# Designing a nanobody against a Sphingobacterium fasciclin domain protein

A tryptophan in a short loop, with helices nearby, is the landmark of this site on a fasciclin domain-containing protein from Sphingobacterium. The binder is a nanobody of 120 residues. All structures and outcomes here are computed predictions, plausible but not verified by measurement.

Target sequence: MKKIIFNSKKILFLGLSIFALLASCAKDDYYIDGGLANPHFDGTMLEYFDSKPRQFDTIAQIIRLAEMEEIFSTGDITFFAPSDDCIKRFIGTINTDGLNRDLYNSLLDTIVNLSDVSPEIWQAYLTPLIFKSKKLLADYPQVDFNLLNVHGGQNYISEWQTVSNIGVVFNDAVSADGKSVLKYLGYRQLNFTPFYANSATIDNNNTIPVASSDIQPTNGAVHVLDYTRRDRTIRLTYEIRQLIFDSKR

Starting nanobody: EVQLVESGGGVVQPGRSLRLSCAASGFTFRVYVMHWVRQAPGKGLEWIGWINFLGQTDYNPSLKSLVTISRDDSTNTLYLQMNSLRAEDTAIYYCARIRFQLLPDSSIYWGKGTLVTVSS

Residues are numbered sequentially along each chain, without an antibody numbering scheme. The target's tryptophan, Trp160, meets all three of the nanobody's binding loops, CDR1, CDR2 and CDR3. Each mutant is made from the running best and compared with it, beginning with the starting nanobody.

1. What does I108T do in CDR3? Result: the mutant comes out behind in the prediction. The binder's Ile108 has no lasting contact with the target, yet with the more polar threonine the nanobody cannot be placed reliably. The contacts do not explain the loss, and isoleucine stays.

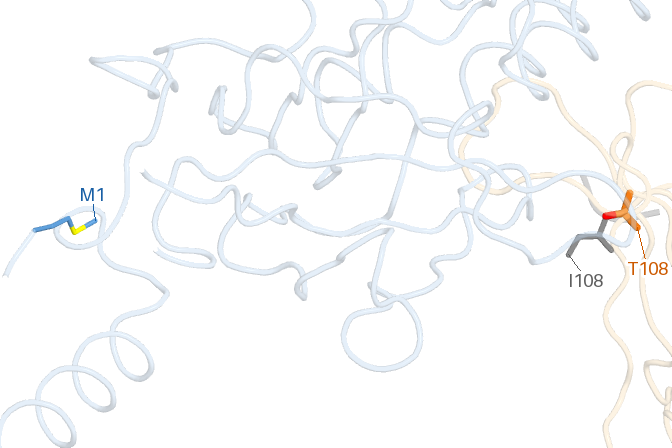
I108T with target Met1, showing the old side chain in gray, the new one in orange and the target in blue. Dashes in these pictures mark polar contacts in a single prediction; the text counts only contacts that most of the models share.

2. How do W50S and N52Q fare together in CDR2? Result: the pair is predicted to be very damaging. The binder's Trp50 rests against target Gln161, while its Asn52 hydrogen bonds to that glutamine's backbone. The mutant has no dependable binding position. Serine removes a broad ring and glutamine lengthens the amide's reach, so either could disturb the fit.

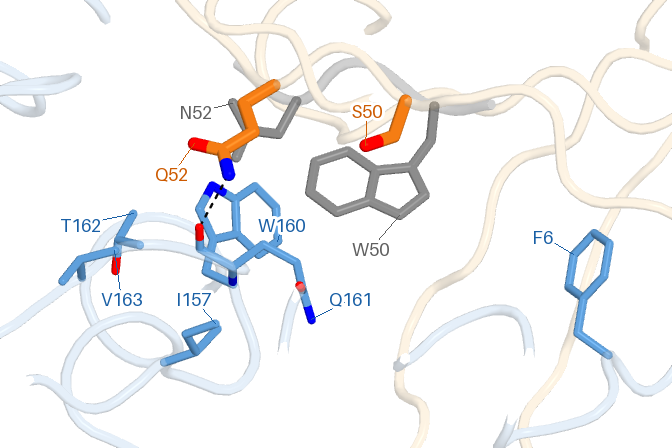
W50S and N52Q, with target residues including Ile157, Trp160, Gln161 and Thr162.

3. What about R99H in CDR3? Result: this mutant is predicted to bind far worse. The binder's Arg99 lies against target Trp160 and hydrogen bonds to target Gln123, whereas histidine leaves the complex uncertain. Arginine offers a long stem with a polar tip, and the shorter histidine probably cannot do both jobs.

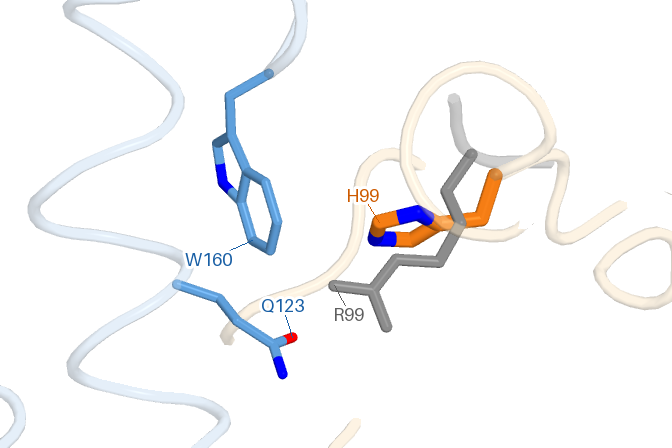
R99H laid onto the earlier design's pose, with target Gln123 and Trp160.

4. What happens with L54I in CDR2 plus R99N in CDR3? Result: the prediction puts this mutant far behind. The binder's Leu54 touches target Thr162 and Glu239, but no trustworthy arrangement emerges after the mutations. Losing Arg99 is a plausible cause given mutant 3, although this pair does not separate the effects.

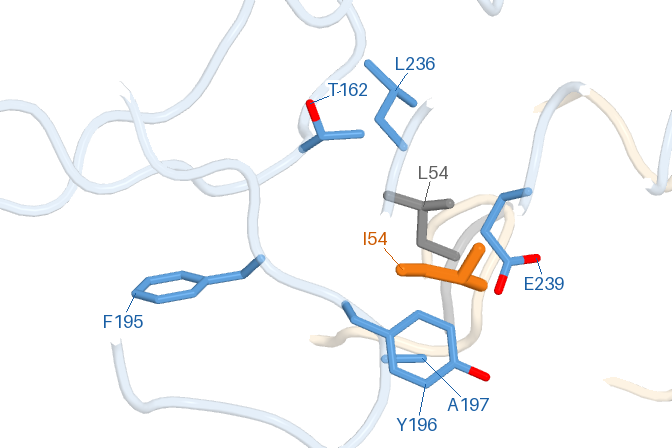
L54I laid onto the earlier design's pose, with target residues including Thr162, Leu236 and Glu239.

5. How does I108S fare in CDR3? Result: it is predicted to be highly damaging. Ile108 makes no stable contact with the target, but serine, like threonine, leaves the nanobody's placement in doubt. Both are smaller and more polar than isoleucine, which may therefore support the loop's own shape.

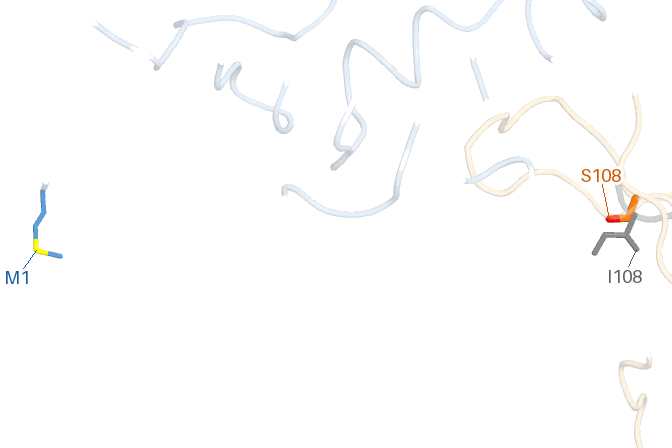
I108S, drawn with target Met1.

6. What follows from Y32H in CDR1 together with L103K in CDR3? Result: predicted binding is much worse, and the starting design remains the running best. The binder's Tyr32 touches and hydrogen bonds to target Glu120, and its Leu103 nestles against target Met68 and Trp160. The mutant finds no convincing fit. A charge beside those nonpolar side chains could be costly, but the histidine may also contribute.

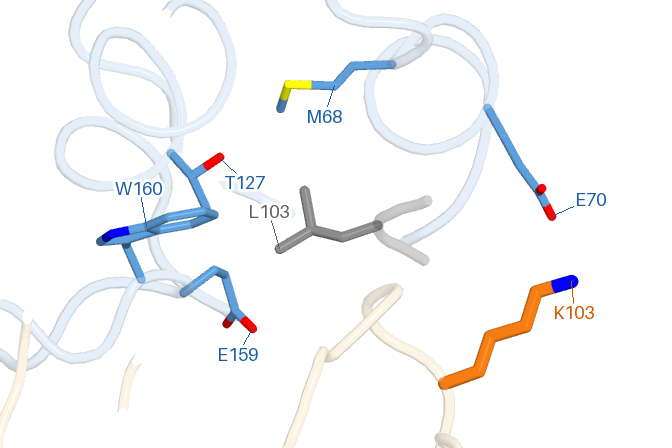
L103K laid onto the earlier design's pose, with target residues including Met68, Thr127 and Trp160.

7. What do L54I and D58L do together in CDR2? Result: the mutant comes out ahead in the prediction and becomes the running best. The binder's Ile54 keeps leucine's contact with target Glu239 but loses Thr162. Binder position 58 only grazes target Ile157, before and after. Leucine may suit that nonpolar neighbour better than a charged aspartate does, but the contacts show no clear gain, and neither mutation can be credited alone.

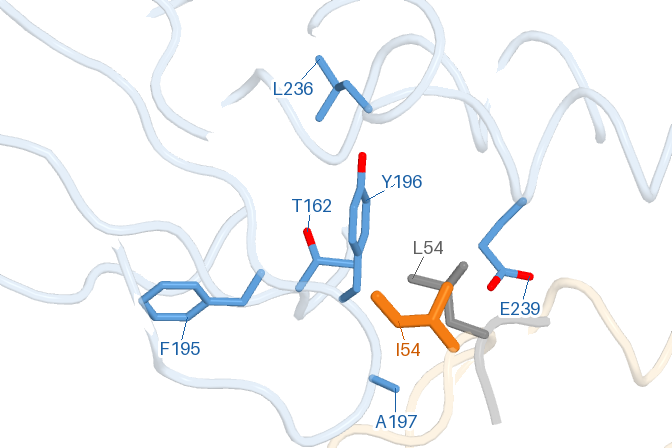
L54I, with target residues including Thr162, Phe195, Leu236 and Glu239.

8. What is the effect of L103Y in CDR3? Result: the mutant is predicted to bind much worse. In the running best, Leu103 touches target Met68, Thr127 and Trp160. Tyrosine loses Met68, and the nanobody shifts. Its Pro104 leaves target Glu67 and Gln123, while its Leu102 trades target Glu70 for Glu159. The larger ring seems to displace the neighbouring stretch of loop.

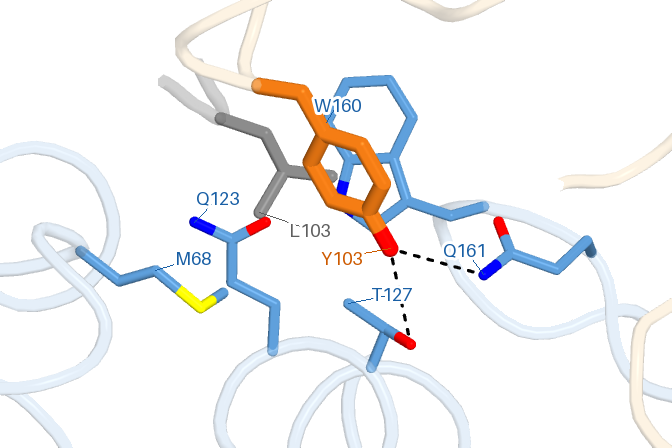
L103Y, with target Met68, Gln123, Thr127, Trp160 and Gln161.

9. What does I54A do in CDR2? Result: alanine falls far behind in the prediction. The binder's Ile54 leans on target Glu239, and trimming it to a methyl group leaves no reliable model of the complex. Since leucine and isoleucine both give a defined interface, this position probably needs nonpolar bulk.

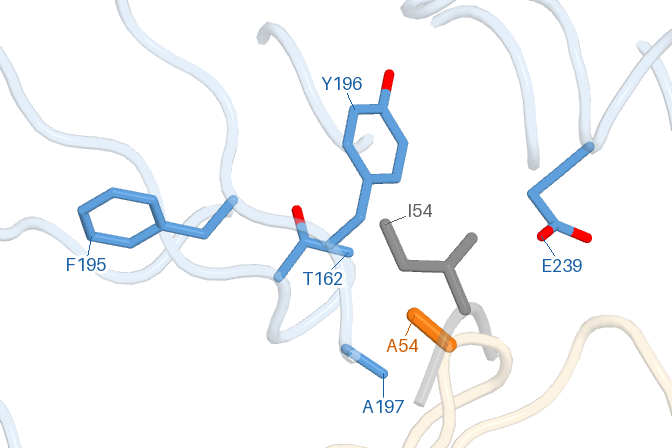
I54A, with target Thr162, Phe195, Tyr196, Ala197 and Glu239.

10. How does CDR3 respond to P104A? Result: the mutation is predicted to be severely harmful. The binder's Pro104 sits against target Glu67 and Gln123, while alanine holds no persistent contact. As the nanobody moves, its Phe100 leaves target Ile71 and gains Trp160, and its Leu102 loses target Glu70. Proline's ring likely supplies both a contact surface and a restraint on the backbone.

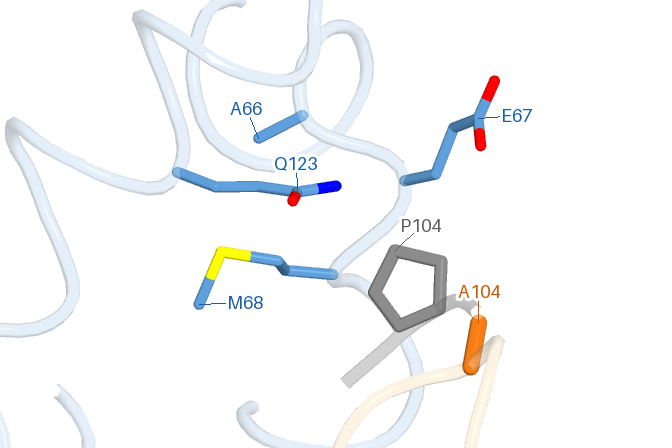
P104A, with target Ala66, Glu67, Met68 and Gln123.

11. What about I54K in CDR2? Result: lysine comes out far behind in the prediction. It retains isoleucine's contact with target Glu239, adds Thr162 and hydrogen bonds to the backbone of Phe195, but forms no salt bridge. The nanobody repositions: its Phe53 loses target Leu243, its Phe100 loses target Glu159, and its Leu102 moves from target Glu70 to Glu159. The local gains may be outweighed by these disturbances, or by the cost of shielding a charge from water.

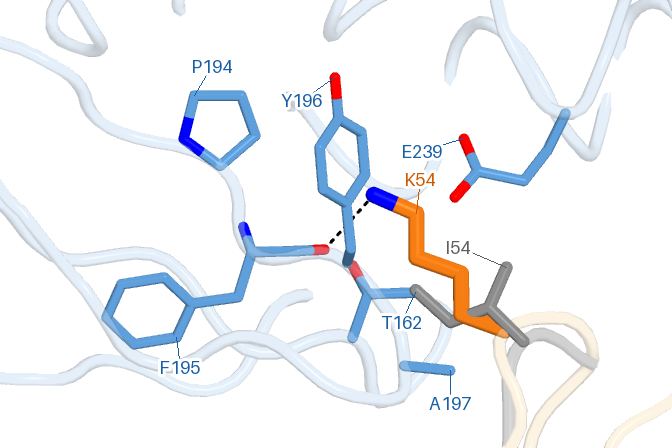
I54K, with target residues including Thr162, Phe195 and Glu239.

12. What comes of R30W in CDR1 with N52L in CDR2? Result: together they are predicted to be very harmful. The binder's Arg30 forms a salt bridge with target Asp246 and touches Leu243. Tryptophan cannot supply that charge, and leucine cannot replace Asn52's side-chain hydrogen bond to target Gln161. The mutant's binding position is unresolved, and either loss could be responsible.

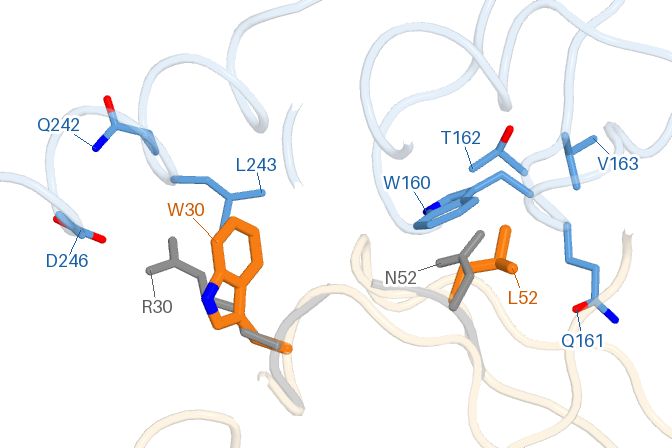
R30W and N52L laid onto the earlier design's pose, with target residues including Gln161, Leu243 and Asp246.

13. What if T28H in CDR1 accompanies N52L in CDR2? Result: this mutant is predicted to bind far worse. The binder's Thr28 hydrogen bonds to target Glu120, and its Asn52 to the backbone of target Gln161. With both replaced, the docking is uncertain. Every mutant lacking Asn52 fares badly, which suggests that it matters, though none changes it alone.

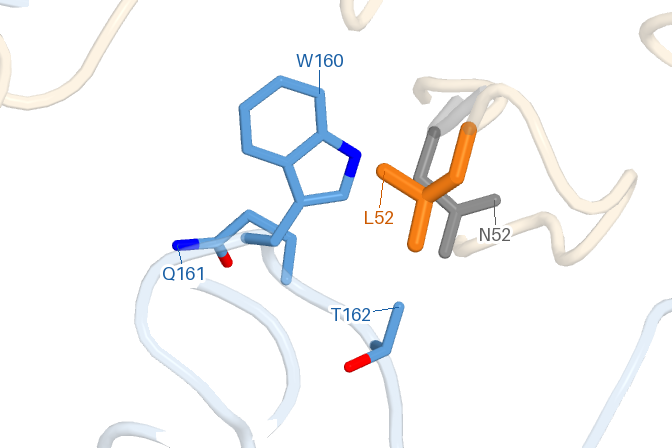
N52L, with target Trp160, Gln161 and Thr162.

14. What does Y32N do in CDR1? Result: it is predicted to be helpful, and joins L54I and D58L in the running best. The binder's Asn32 keeps a hydrogen bond to target Glu120 while giving up tyrosine's close packing against it. The ring appears dispensable, and a compact polar group may sit more comfortably beside this charged residue.

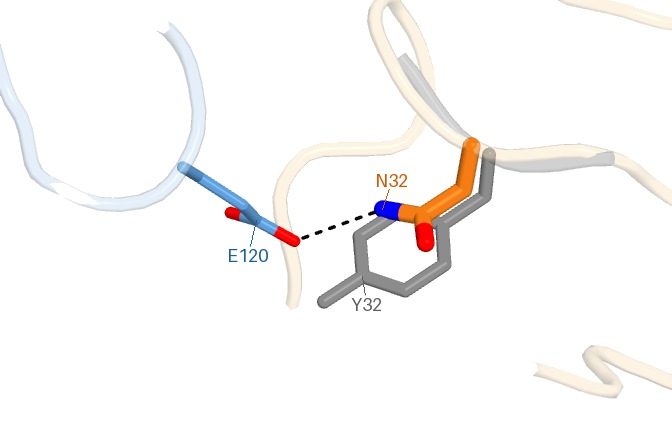
Y32N, drawn with target Glu120.

15. How does V33A fare in CDR1? Result: the mutant is predicted to bind better and becomes the running best. Like valine, the binder's Ala33 touches target Gln161, but the nanobody settles differently. Its His35 gains a hydrogen bond to Gln161, its Phe53 reaches target Thr162, and its Ile54 meets target Leu236. Its Asn32 loses the hydrogen bond to target Glu120. The smaller side chain may allow a closer fit around Gln161 that outweighs this loss.

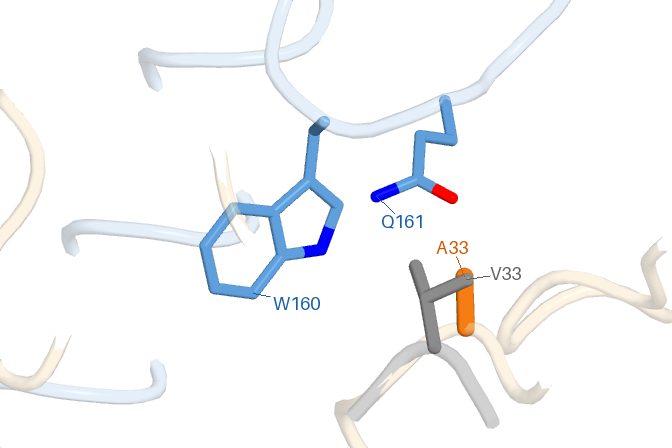
V33A, with target Trp160 and Gln161.

The best design overall carries Y32N, V33A, L54I and D58L. It comes out far ahead of the start in the prediction, and its interface is modelled with confidence.

Final nanobody: EVQLVESGGGVVQPGRSLRLSCAASGFTFRVNAMHWVRQAPGKGLEWIGWINFIGQTLYNPSLKSLVTISRDDSTNTLYLQMNSLRAEDTAIYYCARIRFQLLPDSSIYWGKGTLVTVSS

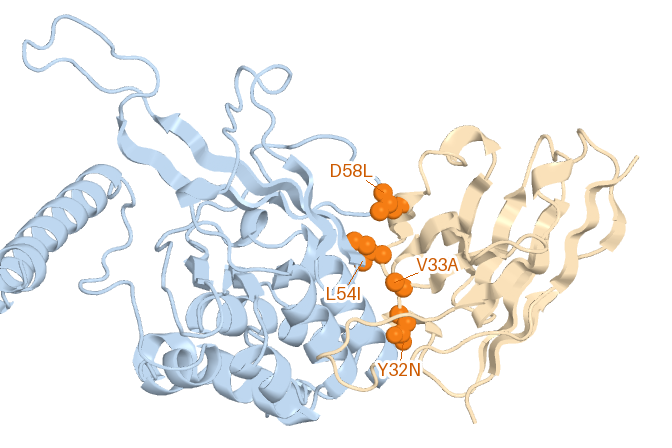
The whole final complex, with the target in pale blue, the binder in pale orange and the side chains that differ from the start as orange spheres.

## What this target wants from a binder

The predictions favor a binder that surrounds target Trp160 and Gln161. The nanobody's Phe53, Arg99 and Leu103 lie against the tryptophan, and its Val31 adds a backbone hydrogen bond. Its Ala33 and Trp50 touch the glutamine, with hydrogen bonds from His35, Asn52 and the backbone of Ile98.

Around that centre, the favored design meets acidic residues with charged or polar partners. Binder Arg30 pairs with target Asp246, while binder Arg99 and Thr28 engage target Glu120. The binder's Gln56 hydrogen bonds to the target backbone, and its Phe100 and Leu102 add packing, though no mutant tests these three.

On the binder, the predictions prefer a compact polar residue at 32, a small one at 33, a bulky aliphatic one at 54, arginine at 99, leucine at 103 and proline at 104. Leu58 is supported only in combination with Ile54. They argue against alanine or lysine at 54, tyrosine at 103 and small polar residues at 108, even though that position lacks steady target contact. Thr28, Arg30, Trp50 and Asn52 also look worth keeping, with the caution that each is changed only as part of a pair.